# Fitting a helical minibinder to a HicB-like antitoxin

The target is a HicB-like antitoxin domain-containing protein from Gammaproteobacteria: MKFAVYLHKADSGGYSGFVPDIIGCIFAGDTIDNAIVDATEAIDAHLESLADRGKTLPEAKDISAHLDDEDCQNGIWAYVDIDVSKYDGKAVKLNITLPQNLLVRIDTFVETHKEFNSRSGFLADLARRELAKA

The starting design is a 93-residue minibinder: SYKEMMEKGVERLEQLAKEAGLEEDVIVKRAIKLLQELADKSEGNKDALDNGLEVLKVAAIEMKREAELDGDDKAKADFAQFVKETEALLAAL

Modelled complex:
């Protein structure tokens, strides 16, 4: 899941910012790299807290959704890619029944779309995206 | 000094948060931690002041966003004014 982060450079060279899709997620660093490390840690802490309370993870909107925000003008935009699967809990092996022709189409699609890695990865990704709409 | 100015800025932000019913808000606690880390690295020079004011600004922006989500127009306006005051201090540097 890719979270947009907004940061601003101080005249003295430090960076500070926030994560528009996660209220209260602020970060800082003396370099862009250190600021992004701090942002990653701050996002992980917020998501871990939500997961521990059984709450839905926030929707990660595109940077374009935030361009009109008066507080996000004249700064730097970046994406922080967070592996949210660790907030799903441990993988559980289960048996499910799906129509045979649908499984063939899924497997063919996954072979041509390497971003999913596997049938299980495809199904999990679709489930996460649909649940994030709630 | 950097330390005195940051302490006053944090106290003002905490007071506004308390008036809005947000006295245990994690944004203020996070800002204090970030300011302490800056103080440890900078030893109270101009660079520390500039960076410290930027941290206070982003904290106030996030408090304003929280107040807006809560529908608290007074708190939103108070935090927006804090942002403007902090921007004016930054511009004077």
């Amino acid at each position: 899941m890719k979270f947009a982060v907004y940061l601003h450079k101080a005249d003295s060279g430090g960076y500070s910012g926030f994560v528009p899709d996660i209220i209260g997620c602020i970060f800082a660093g003396d370099t862009i790299d250190n600021a992004i490390v701090d942002a990653t840690e701050a996002i992980d802490a917020h998501l871990e807290s939500l997961a521990d309370r059984g709450k839905t993870l926030p929707e990660a909107k595109d940077i374009s959704a935030h361009l009109d925000d008066e507080d996000c003008q004249n700064g730097i935009w970046a994406y922080v890619d967070i592996d949210v699967s660790k907030y799903d809990g441990k993988a559980v092996k289960l048996n499910i029944t799906l129509p045979q022709n649908l499984l063939v189409r899924i497997d063919t699609f996954v072979e041509t779309h390497k971003e999913f890695n596997s049938r299980s990865g495809f199904l999990a990704d679709l489930a996460r995206r649909e649940l994030a709409k709630a | 000094s950097y330390k005195e100015m940051m302490e006053k800025g944090v106290e003002r932000l905490e007071q506004l948060a308390k008036e809005a019913g947000l006295e245990e808000d994690v944004i203020v606690k996070r800002a204090i931690k970030l300011l302490q880390e800056l103080a440890d690295k900078s030893e109270g020079n101009k660079d520390a002041l500039d960076n410290g004011l930027e941290v206070l600004k982003v904290a106030a922006i996030e408090m304003k966003r929280e107040a807006e989500l809560d529908g608290d127009d007074k708190a939103k306006a108070d935090f927006a004014q804090f942002v403007k005051e902090t921007e004016a201090l930054l511009a004077a540097l």

The binder's second and third helices lie across target strands that display the hydrophobic side chains of F18 and I26. Around them, the target offers a polar loop at D11 and S12, another loop at I23 and G24, a helix carrying D38, and an acidic stretch from D69 to D71.

All structures and binding changes here are computational predictions, with no measurement to confirm them. Each step makes one or two substitutions in the best design so far, called the reference, and is judged against it.

## The S12 loop

Step 1 combines D47H and N51G on the binder's third helix. D47 rests against target S12, while N51 hydrogen-bonds to S12 and to the backbone of target G14.

Predicted affinity increases, and both substitutions enter the reference. H47 stays against S12 and adds a backbone hydrogen bond with it, whereas G51 only grazes target A10 and S12. The added bond may outweigh those lost, but this step alone cannot separate the two changes.

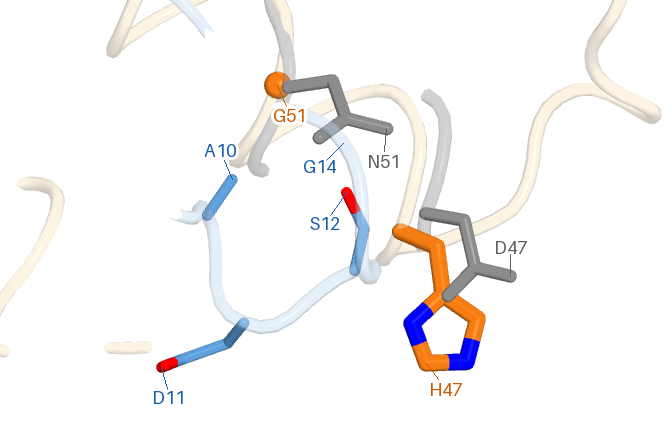
D47H and N51G beside target A10, D11, S12 and G14, with old side chains in gray, new ones in orange and target residues in blue. These views use one predicted model apiece and draw its polar contacts as dashes; the text goes by what most predictions agree on, which may be fewer bonds.

## Around F18 and I23

Step 2 makes I61T and E62Q. Binder I61 touches target F18 and D71. Its neighbor E62 lies against target F18, G24 and I26 and hydrogen-bonds to the G24 backbone.

The variant is a poorer predicted binder and is set aside. Q62 reproduces the glutamate's contacts, but T61 no longer reaches F18. Binder R65 also shifts from target P20 and I23 toward F18, D69 and D71. Less hydrophobic cover from position 61 is a plausible cost, though neither substitution is isolated.

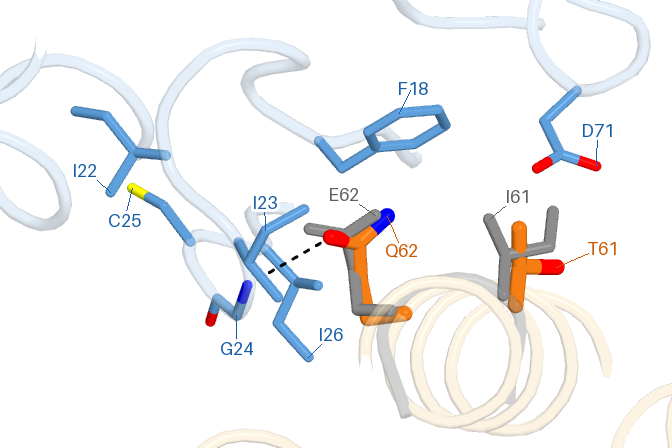
I61T and E62Q with target F18, G24, I26 and D71.

In step 3, E66Y replaces a binder glutamate that only brushes target I23.

Predicted affinity decreases sharply, so E66 stays. The complex cannot be modelled reliably, leaving no new contacts to read. An aromatic ring may simply be too bulky beside this loop.

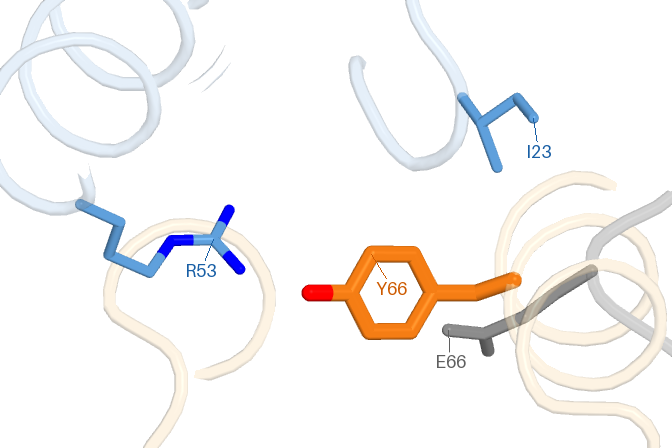
E66Y near target I23 and R53.

## The strands and their acidic borders

Step 4 pairs E54D with K64H. Binder E54 sits against target A10, and K64 forms salt bridges with target E70 and D71.

This is a much poorer predicted binder, with no dependable placement on the target, and the reference stands. Aspartate has less reach than glutamate, and a mostly neutral histidine is a weak substitute for lysine beside acidic residues. Either could be responsible.

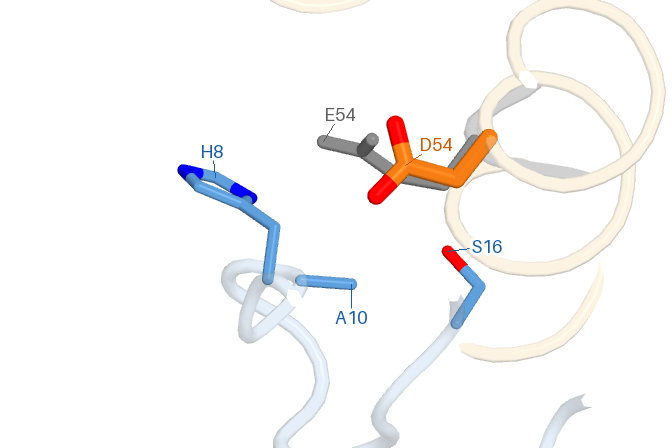
E54D laid onto the earlier design's pose, with target H8, A10 and S16.

Step 5 moves to the second helix with R30A. The arginine touches target I26, hydrogen-bonds to its backbone and makes a salt bridge with target D38.

Predicted affinity decreases, and R30 is retained. Alanine still touches I26 but offers neither a charge nor a side-chain hydrogen-bond donor, which suggests that the arginine's polar tip is the valuable part.

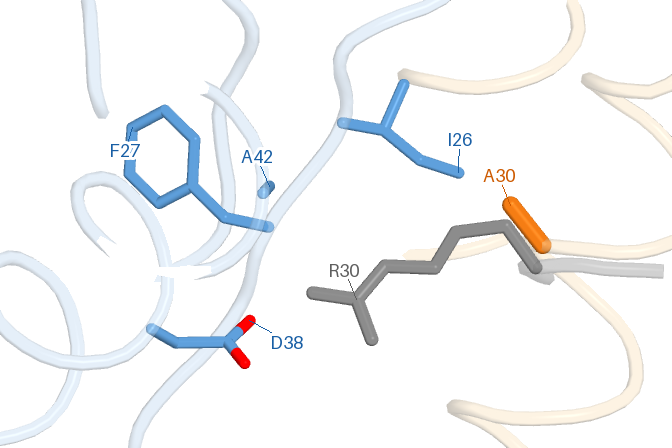
R30A with target I26, F27, D38 and A42.

Step 6 introduces D50K and I61W. Binder D50 hydrogen-bonds to target S12 and the backbone of D11 and S12, despite lying near D11's negative charge. I61 contacts target F18 and D71.

The pair gives a far poorer predicted binder and is dropped. No trustworthy complex emerges. Lysine might seem a good partner for D11, but its side chain cannot accept hydrogen bonds as aspartate does, and tryptophan may crowd F18. Their shares of the loss are unknown.

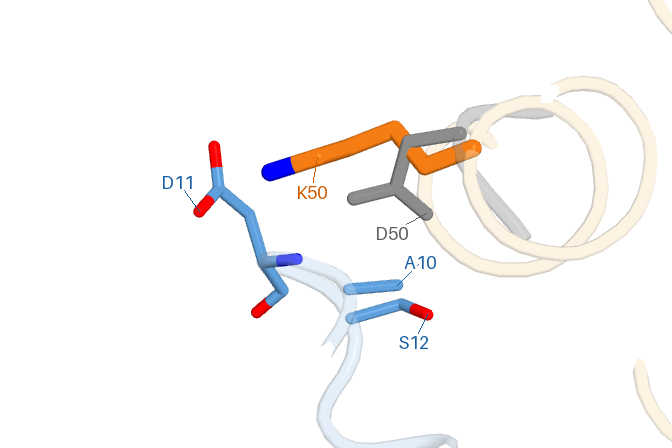
D50K laid onto the earlier design's pose, beside target A10, D11 and S12.

Step 7 makes I61M alone, changing the same side chain next to target F18 and D71.

Predicted affinity decreases steeply and the binding geometry becomes uncertain, so isoleucine remains. Both residues are hydrophobic and similar in size. Isoleucine's stiffer, branched shape may matter, but there are no contacts to explain so large an effect.

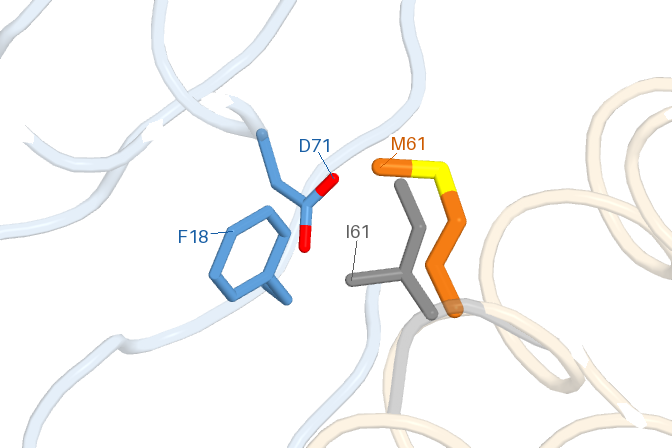
I61M beside target F18 and D71.

## The S12 loop and the acidic stretch

Step 8 joins H47Y to K64H. Binder H47 lies against target S12 and shares a backbone hydrogen bond with it, while K64 pairs with target E70 and D71.

The result is a much poorer predicted binder that cannot be placed with confidence, and it is discarded. Both variants containing K64H fare badly, which casts suspicion on losing the lysine's charge, although each carries another substitution that could be to blame.

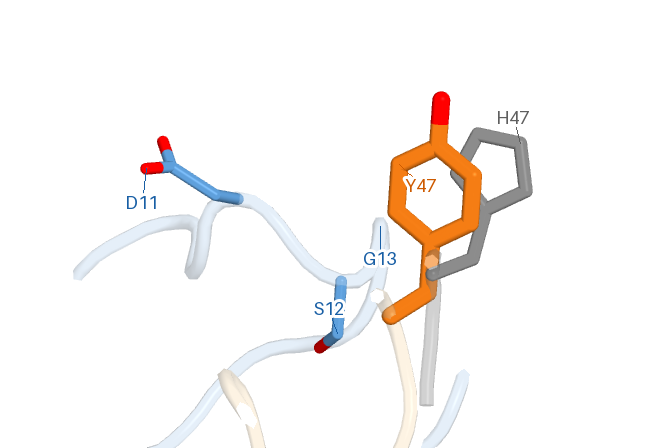
H47Y with target D11, S12 and G13.

Step 9, G51N, restores the starting asparagine where glycine makes only glancing contact with target A10 and S12.

This variant is a better predicted binder and becomes the reference. N51 hydrogen-bonds to S12 again, and binder D50 is no longer close to the like charge of target D11. A side chain that reaches the loop probably helps, as may removing a flexible glycine from a helix. The reference now differs from the start only by D47H, so that substitution is favorable on its own.

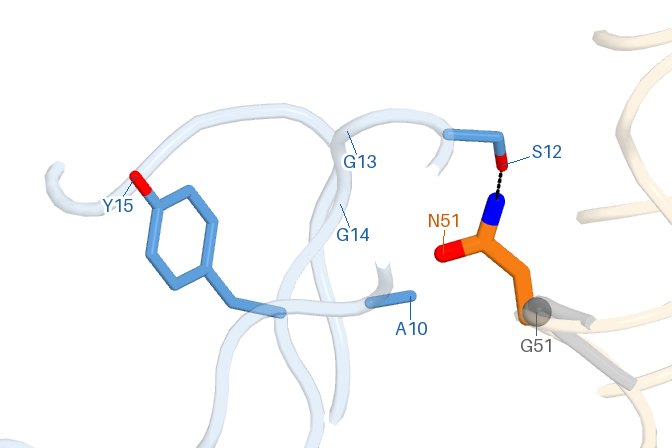
G51N among target A10, S12, G13, G14 and Y15.

## The G24 loop and the central strands

Step 10 makes I27D on the binder's second helix, where isoleucine leans on target G24.

Predicted affinity increases, and D27 is carried forward. It touches target G24, C25 and H46 and hydrogen-bonds to H46. Nearby, binder V26 meets target S49, and R30 gains a salt bridge with target E41 and a hydrogen bond to the D38 backbone. In exchange, R30 no longer rests on target I26, and binder L34 leaves I26 and A28. The aspartate appears to anchor this helix to the target's helix, a trade of some hydrophobic contact for well-matched polar partners.

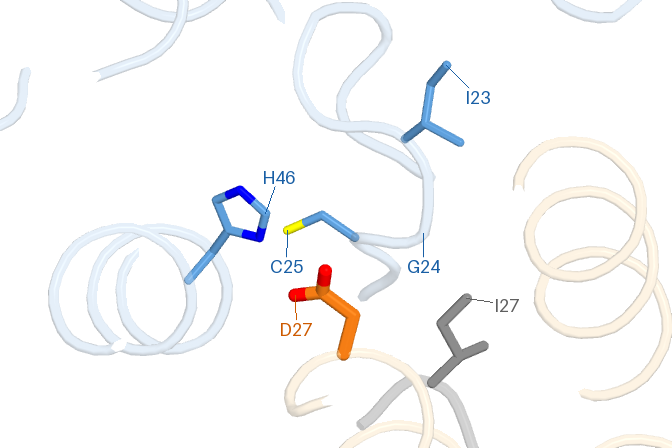
I27D with the old binder laid onto the new pose, beside target I23, G24, C25 and H46.

Step 11 enlarges two hydrophobic residues through A31L and V58M. Binder A31 touches target I26, and V58 covers target G17, F18 and I26.

There is a large decrease in predicted affinity, and neither is kept. L31 still meets I26 and M58 extends to target S16, but the binder's R30 loses its bridge to E41, D27 leaves C25, and E54 leaves A10. Extra bulk in the middle may push the surrounding contacts apart.

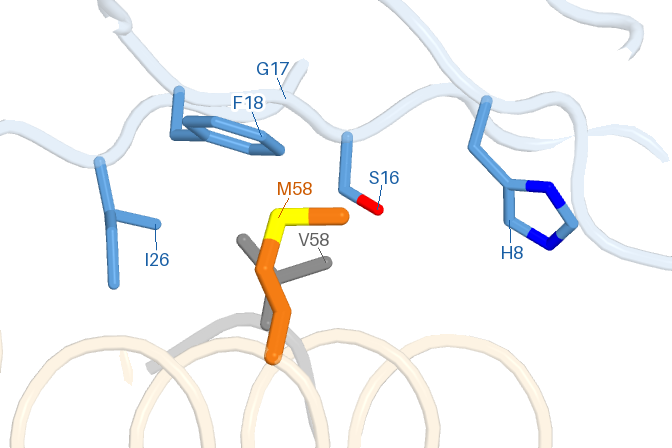
V58M with target H8, S16, G17, F18 and I26.

Step 12 combines D27L and I61Y. Binder D27 holds its hydrogen bond to target H46 alongside G24 and C25, while I61 in this reference scarcely reaches target D71.

The variant is a far poorer predicted binder, leaving the reference unchanged. Y61 contacts target F18 and hydrogen-bonds to D71. L27 keeps the aspartate's neighbors but cannot hydrogen-bond to H46, a loss that may outweigh anything the tyrosine adds.

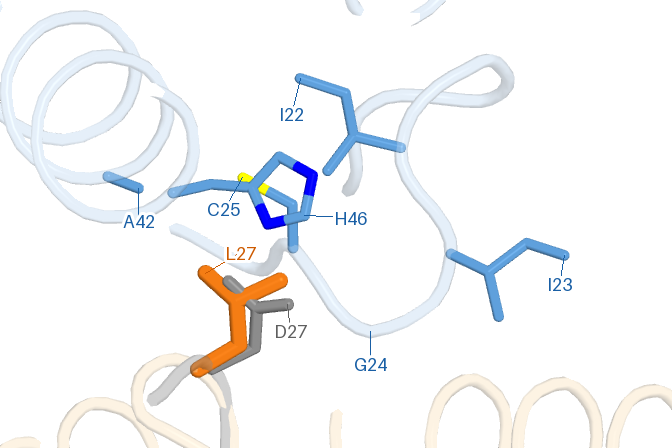
D27L with target G24, C25, A42 and H46.

Step 13 makes D27L by itself, again replacing the aspartate that meets target G24, C25 and H46.

Predicted affinity decreases greatly, so D27 stays. Leucine settles against target G24 and I26, away from H46. Binder L34 returns to I26 and A28, while V26 loses target S49 and R30 loses E41. This largely reverses the rearrangement of step 10 and supports the idea that a polar link to H46 holds the helix in position.

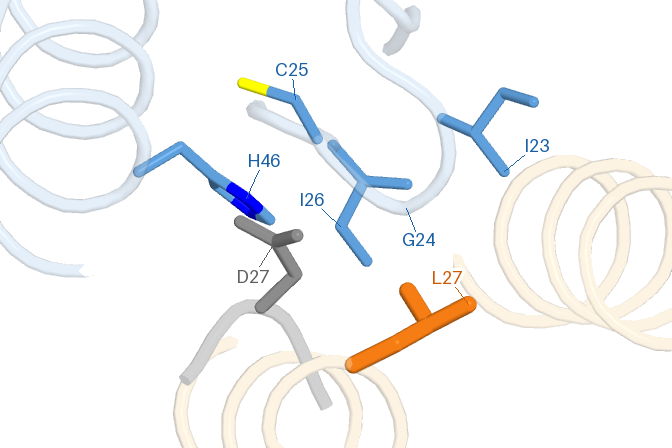
D27L with target I23, G24, C25, I26 and H46.

Step 14 brings together V58A and E62Q. Binder V58 sits over target G17, F18 and I26, and E62 contacts F18 and I26 while hydrogen-bonding to the G24 backbone.

Predicted affinity is essentially unchanged, and the reference holds. Q62 preserves the glutamate's interactions. A58 hardly reaches I26, but binder E54 now touches target H8 and I61 touches D71. Unless the two effects cancel, neither valine's bulk nor glutamate's charge seems essential, making I61T the likelier cause of the loss in step 2.

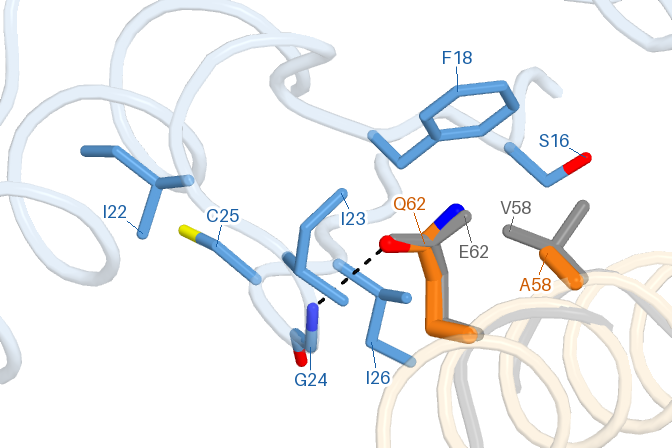
V58A and E62Q with target S16, F18, G24 and I26.

Step 15 is E66Q, at a binder glutamate that now lies against target I23 and G24.

The two designs are comparable predicted binders, and E66 is retained. Q66 touches only I23, and binder D27 slips from target C25. Set beside E66Y, which was made in an earlier reference, this suggests that size matters more than charge here.

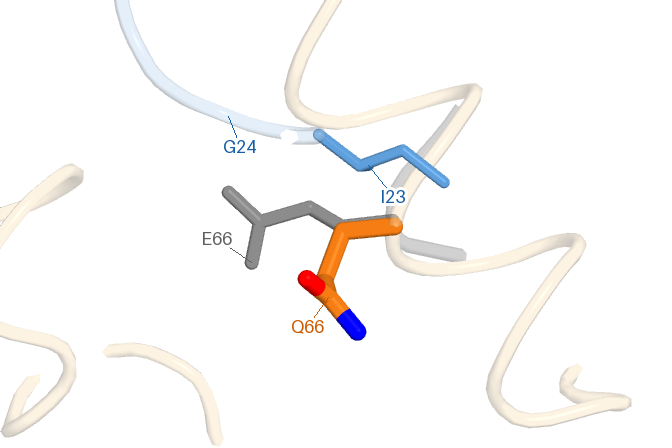
E66Q beside target I23 and G24.

## The strands near G14 and A28

Step 16 makes N51R. In the reference, this binder asparagine hydrogen-bonds to target S12 and the backbone of G14.

Predicted affinity stays about level, so arginine is not adopted. R51 lies along target S12 and G13 and hydrogen-bonds to the G13 backbone, while binder V26 picks up target A45. One way of holding this turn seems to replace another.

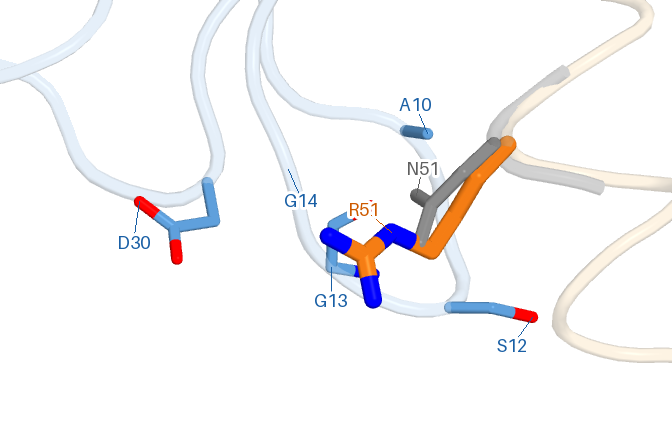
N51R with target A10, S12, G13, G14 and D30.

Step 17 applies N51V and E62L. Both original residues hydrogen-bond to the target: N51 to S12 and the G14 backbone, and E62 to the G24 backbone.

A much poorer predicted binder results, and it is set aside. V51 touches G14, and L62 still meets F18, G24 and I26, but those hydrogen bonds are gone. Binder V55 also loses target A28, and V58 loses G17 and I26. Covering polar backbone without supplying a partner may be costly, as may valine's modest liking for helices.

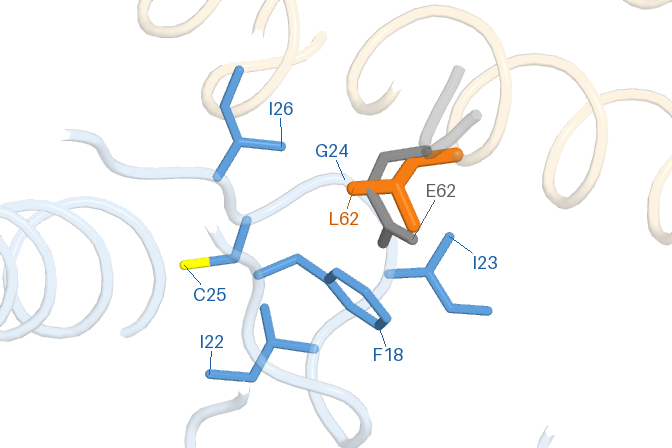
E62L with target F18, I23, G24 and I26.

Step 18, V55I, adds one carbon to a binder side chain nestled against target S16 and A28.

Predicted affinity decreases, and valine stays. I55 keeps only the A28 contact, binder N51 loses its bond to the G14 backbone, and R30 loses its bridge to target E41. The space probably fits valine closely enough that a small addition displaces the binder.

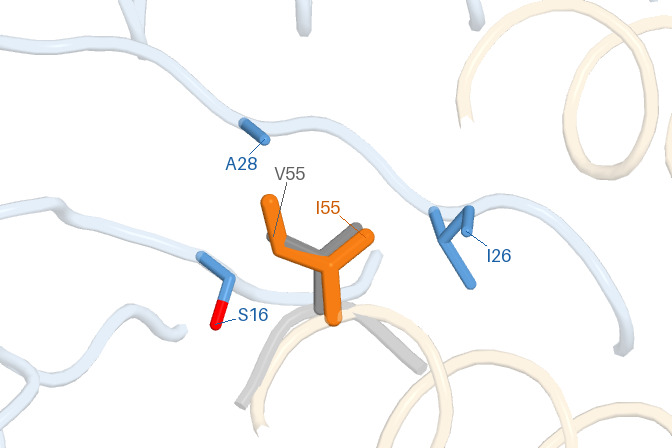
V55I with target S16, I26 and A28.

Step 19 makes N51F, putting an aromatic ring in place of the amide that bonds to target S12 and G14.

There is no appreciable change in predicted affinity, and N51 remains. F51 rests against target G14 and Y15, and binder V26 gains target A45. Surface contact apparently compensates for the missing hydrogen bonds. That points toward E62L as the problem in step 17, though valine at 51 is never tested alone.

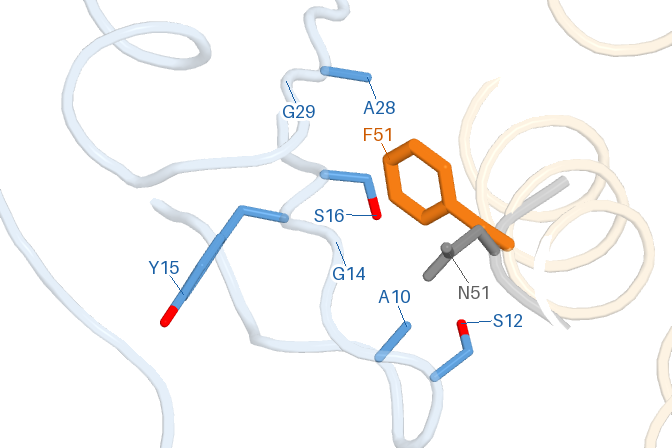
N51F with target S12, G14, Y15 and A28.

## What this target wants from a binder

The best design overall is the reference from step 10, which carries I27D and D47H and is a far better predicted binder than the start: SYKEMMEKGVERLEQLAKEAGLEEDVDVKRAIKLLQELADKSEGNKHALDNGLEVLKVAAIEMKREAELDGDDKAKADFAQFVKETEALLAAL

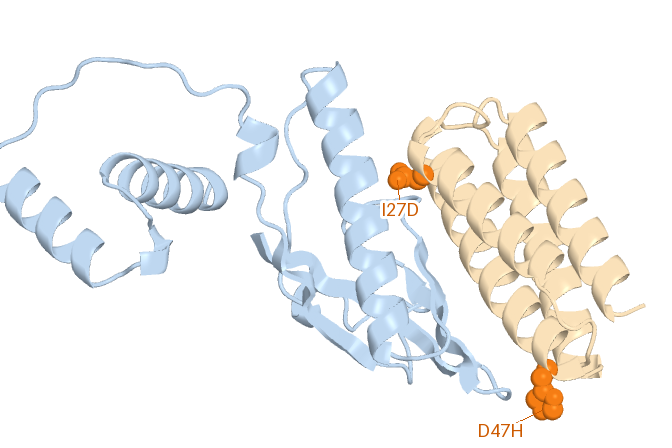
The whole final complex, with the target in pale blue, the binder in pale orange, and the I27D and D47H side chains as orange spheres.

On the binder's second helix, the predictions favor polar anchors: aspartate at 27 to hydrogen-bond with target H46, and arginine at 30 to pair with target D38 and E41. Isoleucine or leucine at 27, or alanine at 30, gives a poorer predicted binder.

At the target's S12 loop, they favor histidine over aspartate at binder position 47, with D50 hydrogen-bonding alongside. Position 51 seems to need a side chain that reaches the target, with asparagine, arginine and phenylalanine about equal and glycine behind asparagine.

Over the central strands, they favor compact hydrophobic residues such as binder A31, V55 and V58, although only at 55 is enlargement tested alone. Position 62 appears to suit glutamate or glutamine, both of which hydrogen-bond to the target's G24 backbone in the models.

Toward the acidic stretch, binder R65 supplies the final salt bridges to target D69 and D71, and keeping I61 and K64 is the safest reading of the variants there. The predictions argue against tyrosine at 66, added bulk in the center, and hydrophobic replacements that leave target H46 or the G24 backbone without a polar partner.